# Editing a nanobody against an L7Ae-family ribosomal protein

The target is an L7Ae/L30e/S12e/Gadd45 family ribosomal protein from Xylanivirga thermophila.

Target sequence: MQTAKAKNNFFNILGICYGAGKMTTGSFAVERSIRKQKANLVIISKEASANTIKKFSNMCENRNINYIIIGDKLELGRAIGKEEQTILSIMDNNFIRLLLKEIEFLDTGVSSEWLK

Starting nanobody, numbered sequentially along the chain: QVQLQESGGGLVQAGGSLRLSCAASGRTGSLIYMGWFRQAPGKEREFVATVNRLTGSTVYADFVKGRFTLSRDNAKNMVYLQMNSLKPEDTAVYYCGARQVFGGFSTLEYTYYWGQGTQVTVSS

Structure prediction before any mutation:
Amino acid sequence: MQTAKAKNNFFNILGICYGAGKMTTGSFAVERSIRKQKANLVIISKEASANTIKKFSNMCENRNINYIIIGDKLELGRAIGKEEQTILSIMDNNFIRLLLKEIEFLDTGVSSEWLK
Amino acid sequence: QVQLQESGGGLVQAGGSLRLSCAASGRTGSLIYMGWFRQAPGKEREFVATVNRLTGSTVYADFVKGRFTLSRDNAKNMVYLQMNSLKPEDTAVYYCGARQVFGGFSTLEYTYYWGQGTQVTVSS
């Protein structure tokens, strides 16, 4: 499984999810989707400030919403036609399944790390 | 920030059943995968089963052969391992494990959490 292919697929899925209206982006919209229990997965850039990561992870924890911290701001932004993006939420479980499958492909070369 | 507590181990006759439980507490929202591993005396720790907490997808080691079933209760942050048709070879300390996803796409990093283990002993 090629890392570059899985990375490109992940971003293509983000773009399709955005175009389908199944994503919220930016602090206000993501916060609202968390409060209304519409967010099923929150994605936070690894480049987000510590305060931003703490704020949104705490909100997710309090509402039993899962989150991942992955990707550069530029990569996330470009996937949805913006210069950069710090935070977004996914509201559709089918897109979440597709996204997490690509992360699993990135893992295949290190699947034995569970067995250290 | 994450604690895992196993329970349900014990002594059982060959052919019997046990149900292991793992409770996750603390900051569990970033834990995408949870699962079970085991270590017998004098052997290396080995993978048993794992579940993706978001999708429900499960993976089992080949030696399980349908005898064990992994399930989850996300509302309680629990995973369960139902172990049926137990054999003396299944005797081991069973560990609950969990991991989160963190990093860039070129350098994915994982933080792994482990419980203290629960002893399963299968007598002939």
């Amino acid at each position: 499984m090629q890392t570059a292919k899985a990375k490109n697929n992940f971003f293509n899925i983000l773009g399709i999810c955005y175009g389908a209206g199944k994503m919220t982006t930016g602090s206000f919209a993501v916060e609202r989707s968390i409060r209304k229990q519409k967010a099923n997965l929150v994605i936070i850039s690894k480049e987000a400030s510590a305060n931003t990561i703490k704020k949104f992870s705490n909100m997710c924890e309090n509402r039993n919403i899962n989150y991942i911290i992955i990707g550069d701001k530029l990569e996330l932004g470009r996937a949805i036609g913006k210069e950069e993006q710090t935070i977004l939420s996914i509201m559709d479980n089918n897109f979440i399944r597709l996204l997490l499958k690509e992360i699993e492909f990135l893992d295949t070369g290190v699947s034995s790390e569970w067995l250290k | 920030q994450v604690q895992l507590q196993e329970s349900g181990g014990g002594l059982v006759q060959a052919g019997g059943s046990l149900r292991l439980s793992c409770a996750a507490s603390g900051r569990t929202g970033s834990l995408i995968y949870m699962g079970w591993f085991r270590q017998a005396p004098g052997k290396e720790r080995e993978f048993v089963a794992t579940v993706n907490r978001l999708t429900g997808s499960t993976v089992y080691a080949d030696f399980v052969k349908g005898r064990f079933t992994l399930s989850r209760d996300n509302a309680k942050n629990m995973v369960y391992l139902q172990m049926n048709s137990l054999k003396p070879e299944d005797t081991a300390v069973y560990y609950c494990g969990a991991r989160q996803v963190f990093g860039g796409f070129s350098t994915l990093e994982y933080t792994y959490y482990w419980g203290q283990g629960t002893q399963v002993t299968v007598s002939s």

All structures here are computer models, and every effect on binding is predicted from them rather than measured.

## Step 1: Gly29 to Asn

Gly29, in the binder's CDR1, hydrogen bonds through its backbone to target Glu61, Asn66 and Tyr67. With Asn here, the design ranks higher and becomes the current lead. The new side chain hydrogen bonds to target Asn64 and Asn66 and packs against Glu61, Ile65 and Tyr67. It probably helps by adding polar partners for this target loop while preserving the backbone bonds to Glu61 and Tyr67.

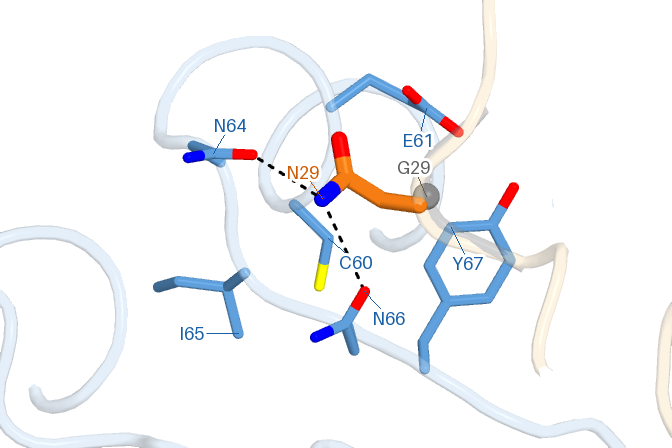
Gly29 to Asn beside target Glu61, Asn64, Asn66 and Tyr67, with the old residue gray, the new one orange and the target blue. The close-ups each come from a single predicted structure, whose polar contacts are dashed; the text counts only contacts that most of the models share.

## Step 2: Gly97 to His, Ala98 to Val, Tyr112 to Trp

All three CDR3 residues face target Trp114: Tyr112 packs against it, while the others only graze it. The variant underperforms in silico. Trp112 keeps the packing, but His97 and Val98 find no stable partner, and binder Asn52 and Thr55 lose hydrogen bonds to target Glu104. The added bulk may shift the binder without adding contact.

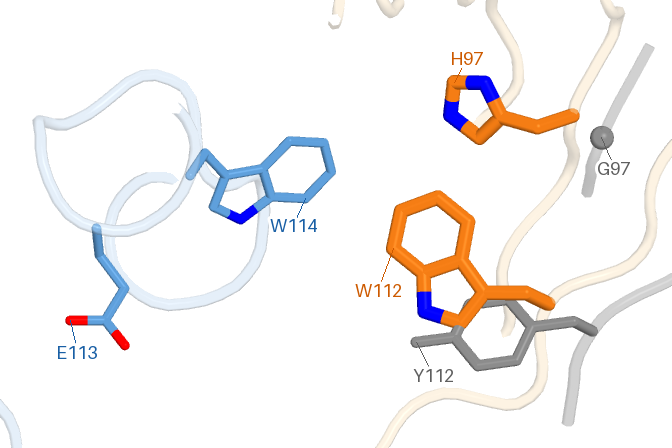
Tyr112 to Trp and Gly97 to His near target Glu113 and Trp114.

## Step 3: Gly26 to Tyr, Ala98 to Phe, Val101 to Lys

Binder Gly26 and Ala98 brush target Glu61 and Trp114, respectively, while Val101 rests on target Ile68 and Ile103. Predicted binding is greatly reduced, and no reliable pose emerges. A charge between isoleucines is a plausible cause, although either new ring could also interfere.

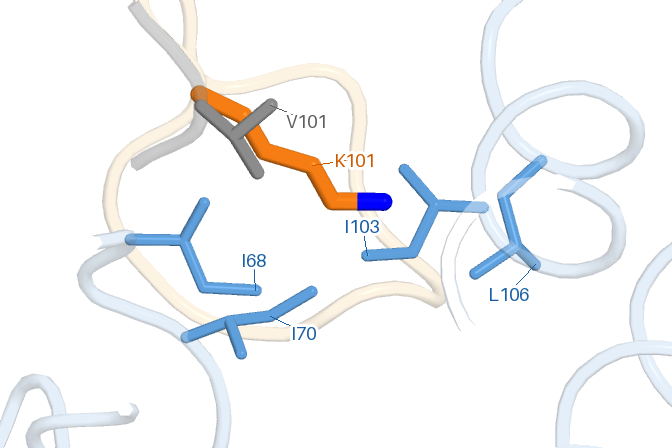
Val101 to Lys, overlaid on the earlier pose, with target Ile68, Ile70, Ile103 and Leu106.

## Step 4: Arg27 to Lys, Arg99 to Asn, Tyr112 to Arg

Binder Arg27 hydrogen bonds to target Ser57 and Asn58. Arg99 forms a salt bridge with target Asp107 and, like Tyr112, lies against target Trp114. This combination ranks far lower. The model cannot place it with confidence, so contacts cannot show which edit is responsible.

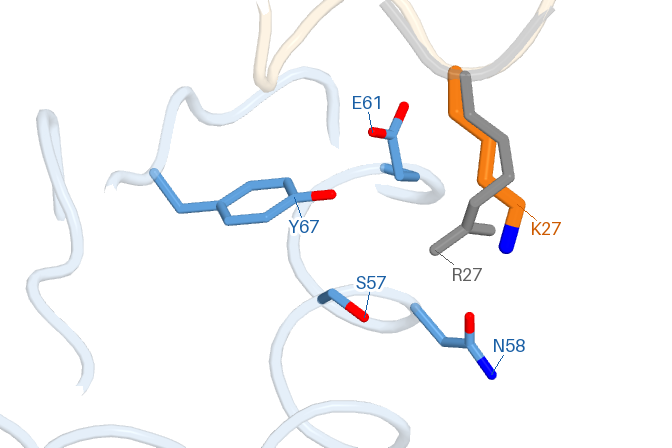
Arg27 to Lys, overlaid on the earlier pose, with target Ser57, Asn58 and Glu61.

## Step 5: Asn29 to Ser, Tyr33 to Gly, Phe105 to Tyr

Binder Asn29 bonds to the target's Asn64 loop, and Tyr33 packs on target Glu104 and Trp114. Phe105, in CDR3, sits among target Lys7, Phe10, Phe11, Ile70 and Leu106. The edits are predicted to destabilize the complex severely. Ser29 loses the bonds to Asn64 and Asn66, Gly33 makes almost no contact, and Tyr105 gives up Phe10, Ile70 and Leu106. Its hydroxyl may suit that greasy patch poorly, but any of these losses could matter.

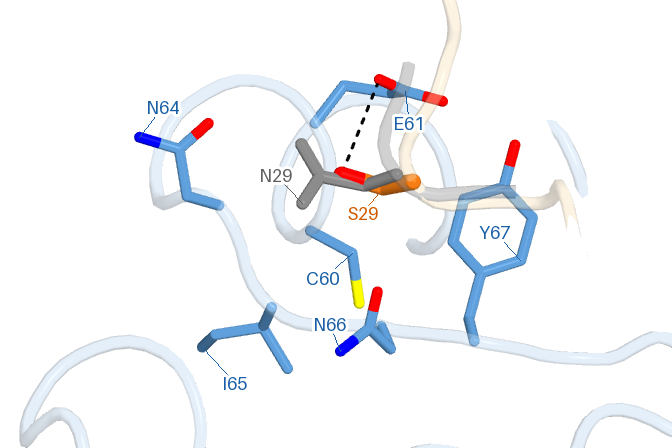
Asn29 to Ser beside target Glu61, Asn64, Asn66 and Tyr67.

## Step 6: Leu108 to Ile

Leu108, in CDR3, packs against target Ile70 and Leu106. Predicted binding is essentially unchanged, so the current lead stays. Ile108 touches only Leu106, suggesting that a similar hydrophobic side chain suffices even without the Ile70 contact.

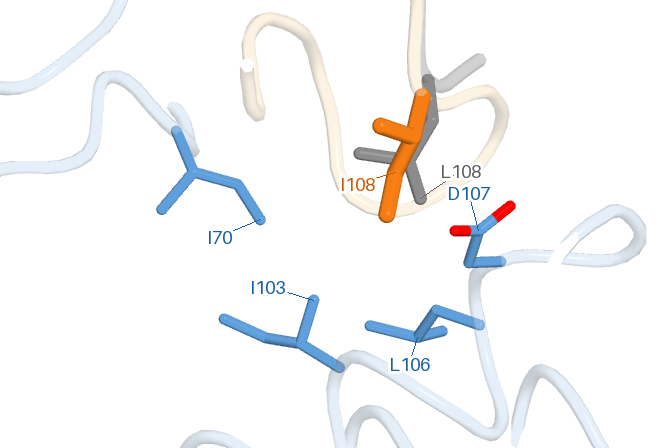
Leu108 to Ile near target Ile70, Ile103 and Leu106.

## Step 7: Arg99 to Asn

This edit, now made alone, replaces the binder's salt-bridge partner for target Asp107. The design ranks about level and is not adopted. Asn99 still packs on target Trp114, and binder Arg53 gains a hydrogen bond to target Asn66. The salt bridge appears dispensable, and this edit alone is unlikely to explain step 4.

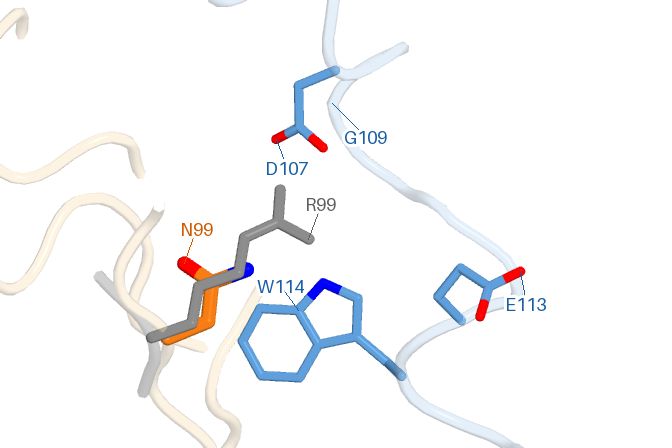
Arg99 to Asn near target Asp107 and Trp114.

## Step 8: Arg27 to Gly, Ser57 to Asn, Phe105 to Lys

Binder Arg27 bonds to the target helix carrying Asn58, binder Ser57 bonds to target Glu104, and Phe105 covers the patch around target Phe11. The variant underperforms badly in silico and has no dependable pose. Removing Arg27's hydrogen bonds and placing a charge on a hydrophobic surface are both possible causes.

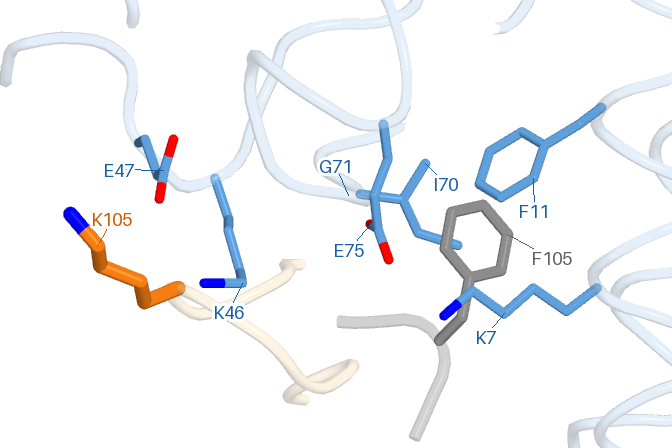
Phe105 to Lys, overlaid on the earlier pose, with target Lys7, Phe11, Ile70 and Glu75.

## Step 9: Tyr33 to Phe

Tyr33, in CDR1, leans on target Glu104 and Trp114. Removing its hydroxyl leaves predicted binding about the same, and the edit is set aside. Phe33 packs on target Ile103 and Glu104, and binder Ile32 gains target Leu100, while Thr55 loses Leu100 and its Glu104 bond. These changes may cancel out.

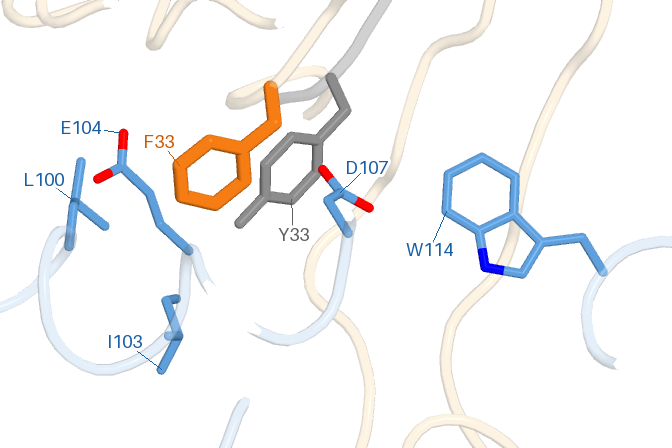
Tyr33 to Phe near target Ile103, Glu104 and Trp114.

## Step 10: Thr50 to Pro

Thr50, in CDR2, makes only glancing contact with target Trp114. The variant ranks alongside the current lead without replacing it. Pro50 is equally peripheral, which may explain why even proline's restricted backbone is tolerated.

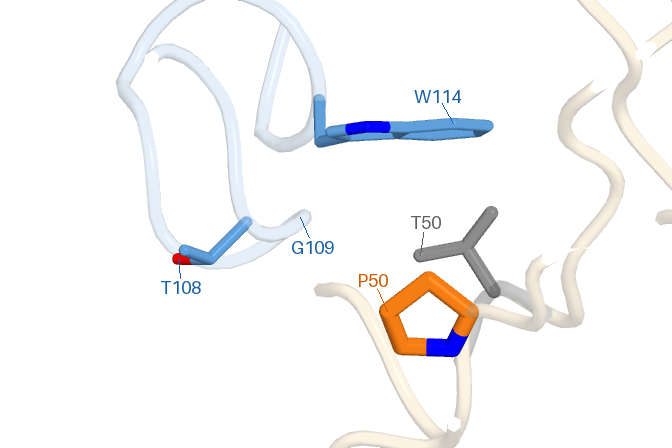
Thr50 to Pro near target Gly109 and Trp114.

## Step 11: Ser30 to Glu, Asn52 to Val, Leu108 to Phe

Binder Ser30 rests on target Tyr67, Asn52 hydrogen bonds to target Glu104, and Leu108 touches target Ile70 and Leu106. Together the edits reduce predicted binding. Glu30 keeps its contact, but Val52 cannot bond to Glu104, binder Thr55 lets go of it too, and Phe108 has no lasting partner. Both polar and hydrophobic losses probably contribute.

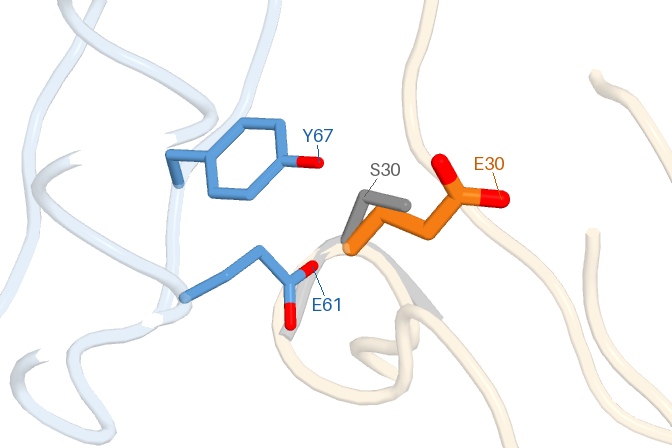
Ser30 to Glu near target Glu61 and Tyr67.

## Step 12: Leu54 to Phe, Gly103 to Thr, Phe105 to Asp

Binder Leu54 packs on target Asn66 and Leu100. Gly103 pairs backbone to backbone with target Ile69 and Gly71, and Phe105 occupies the hydrophobic patch. The design ranks lower. Phe54 adds contacts with target Leu41 and Ile68, but Thr103 loses the backbone pairing, and Asp105 leaves the patch for a salt bridge with target Lys46. The new contacts apparently fail to repay those losses.

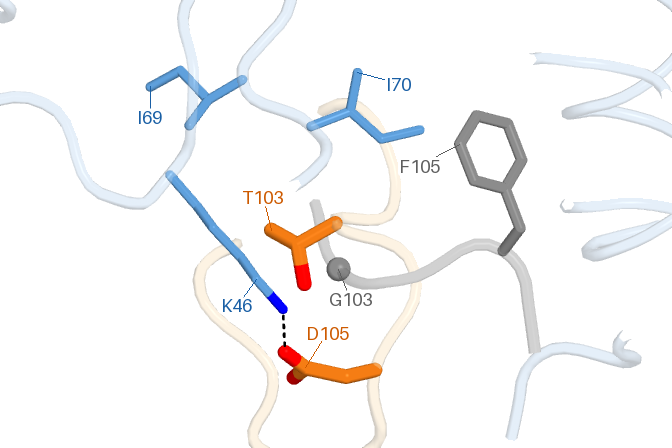
Phe105 to Asp and Gly103 to Thr near target Lys46, Ile69 and Ile70, with the old binder overlaid on the new pose.

## Step 13: Thr50 to Ile, Arg99 to Leu, Tyr110 to Arg

Binder Thr50 skims target Trp114, while Arg99 and Tyr110 both bond to target Asp107. These edits are predicted to destabilize the complex. Ile50 and Leu99 pack on target Trp114, but the binder's own Trp114 loses it, and neither Leu99 nor Arg110 bonds to Asp107. Since losing the salt bridge alone was tolerated, losing both bonds or rearranging the tryptophan contacts seems a likelier cause.

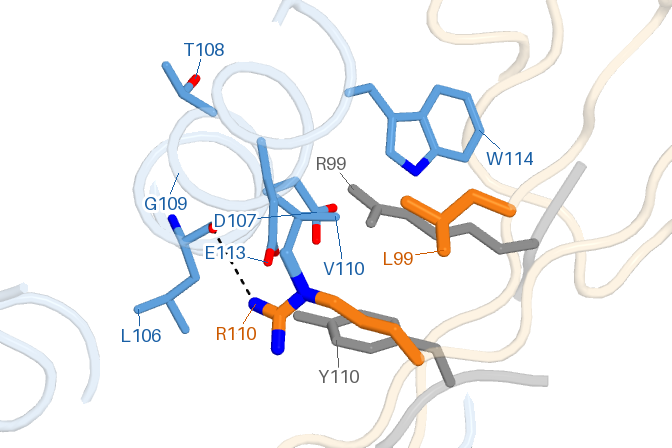
Arg99 to Leu and Tyr110 to Arg near target Leu106, Asp107 and Trp114.

## Step 14: Arg99 to Lys, Gly104 to Lys, Phe105 to Ile

In CDR3, Arg99 pairs with target Asp107, Gly104 hardly reaches target Lys46 and Gly71, and Phe105 fills the patch around target Phe10 and Phe11. Predicted binding is greatly improved, and all three edits enter the current lead. Lys99 preserves the salt bridge, Lys104 adds another with target Asp72, and Ile105 retains target Lys7, Phe10, Phe11 and Ile70. The new charge pair is an appealing explanation, though no edit is isolated.

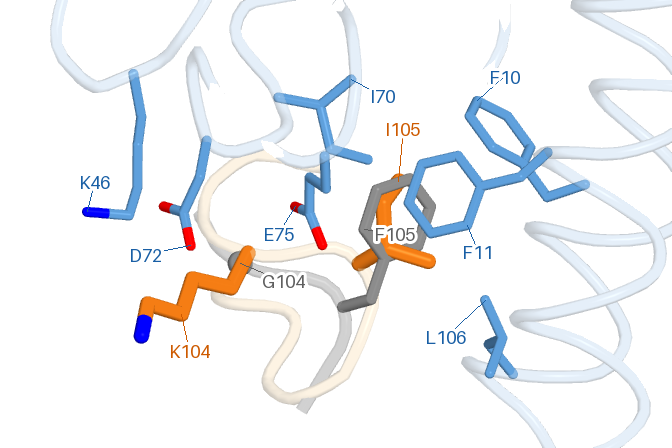
Phe105 to Ile and Gly104 to Lys near target Phe10, Phe11, Ile70 and Asp72.

## Step 15: Asn29 to Ser, Ile105 to Leu, Leu108 to Gly

Binder Asn29 grips target Asn64 and Asn66, Ile105 sits in the hydrophobic patch, and Leu108 meets target Ile70 and Leu106. The variant ranks much lower. Leu105 keeps the patch, but Ser29 loses the side-chain bonds to both asparagines, Gly108 loses its packing, and binder Lys104 separates from target Asp72. The two shortened side chains are the likelier culprits.

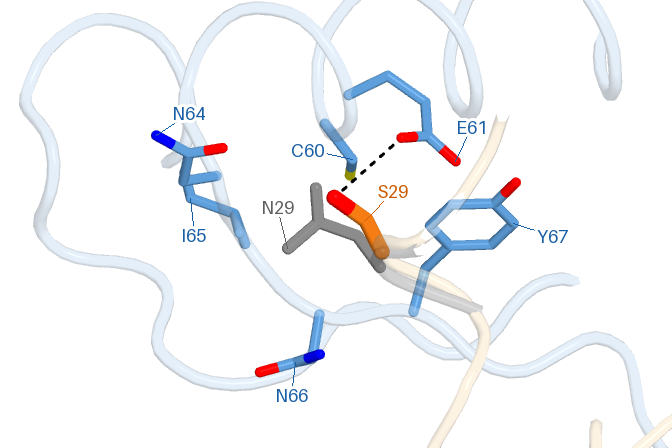
Asn29 to Ser with target Glu61, Asn64, Ile65 and Asn66.

## Step 16: Val101 to Leu

In the current lead, binder Val101 only lightly touches target Ile68, Ile69 and Ile103. Predicted binding shows no clear change, so valine stays. Leu101 packs against target Ile68, Ile70 and Ile103, but binder Tyr33 slips off target Glu104, perhaps offsetting the closer fit.

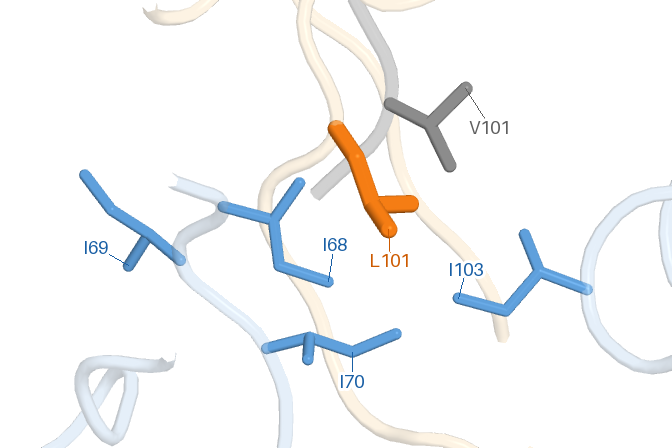
Val101 to Leu among target Ile68, Ile70 and Ile103.

## Step 17: Asn52 to Leu, Thr55 to Asp, Gly97 to Met

Binder Asn52 now sits loosely by target Leu100 and Glu104, Thr55 packs on target Arg97 and Leu100, and Gly97 grazes target Trp114. The design falls far behind in silico, with no trustworthy pose. Asp55 might repel Glu104, or Met97 might crowd the binder's fold, but neither idea can be checked.

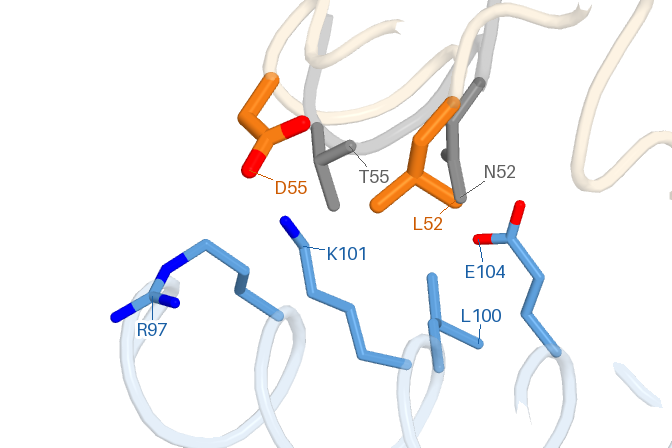
Thr55 to Asp and Asn52 to Leu near target Arg97, Leu100 and Glu104.

## Step 18: Ile32 to Phe, Ser57 to Thr, Val101 to Leu

Binder Ile32 packs on target Ile68, binder Ser57 currently has no stable contact, and Val101 sits loosely by the target's isoleucines. The variant outperforms the current lead in silico and replaces it. Phe32 reaches target Leu100 and Ile103, Thr57 hydrogen bonds to target Glu104, and Leu101 packs as in step 16. Because Leu101 alone was neutral, the gain probably involves one or both of the other edits.

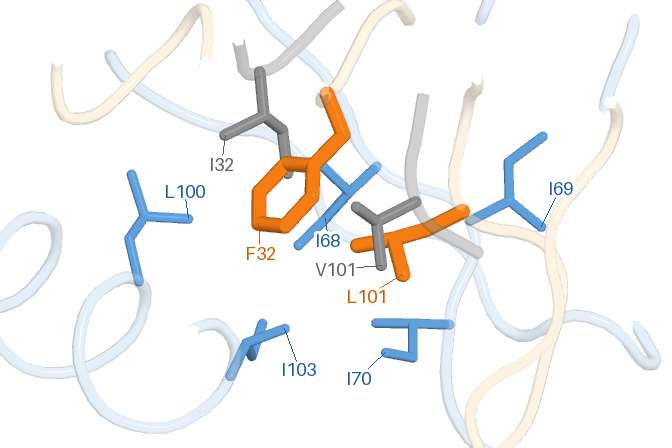
Val101 to Leu and Ile32 to Phe among target Ile68, Ile70, Leu100 and Ile103.

## The resulting design

The best design carries Asn29, Phe32, Thr57, Lys99, Leu101, Lys104 and Ile105. It ranks far above the start, with a confidently modelled interface.

Final sequence: QVQLQESGGGLVQAGGSLRLSCAASGRTNSLFYMGWFRQAPGKEREFVATVNRLTGTTVYADFVKGRFTLSRDNAKNMVYLQMNSLKPEDTAVYYCGAKQLFGKISTLEYTYYWGQGTQVTVSS

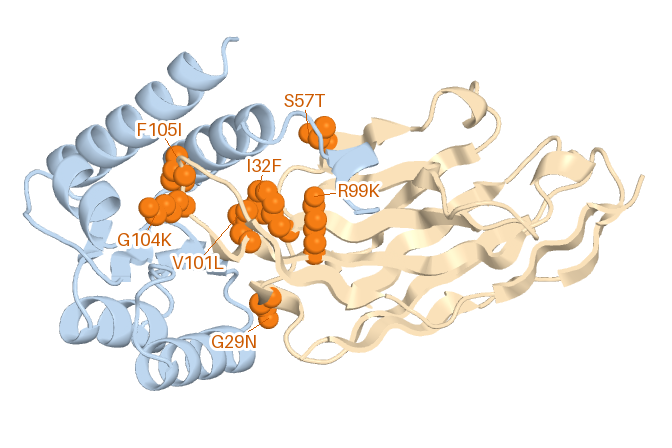
The whole final complex, with the target pale blue, the binder pale orange and the changed side chains as orange spheres.

## What this target wants

The predictions favor hydrophobic side chains on the target's nonpolar surfaces: Ile at binder position 105 against target Phe10, Phe11 and Ile70, Phe32 and Leu101 around target Ile103, and Leu or Ile at 108 against target Leu106. Binder Gly103 pairs with the target backbone and seems best left small.

Around these contacts, the models favor matched polar groups. Binder Asn29, the only individually demonstrated gain, serves target Asn64 and Asn66. Binder Lys104 pairs with target Asp72, Asn52, Thr55 and Thr57 bond to target Glu104, and Tyr110 bonds to target Asp107. Binder position 99 appears more forgiving.

The predictions disfavor polar or charged residues at binder position 105, Lys at 101, extra bulk at 97 and 98, Ser at 29, and replacing Arg27 or Asn52. Each warning comes from combined edits, so none is established for a single position.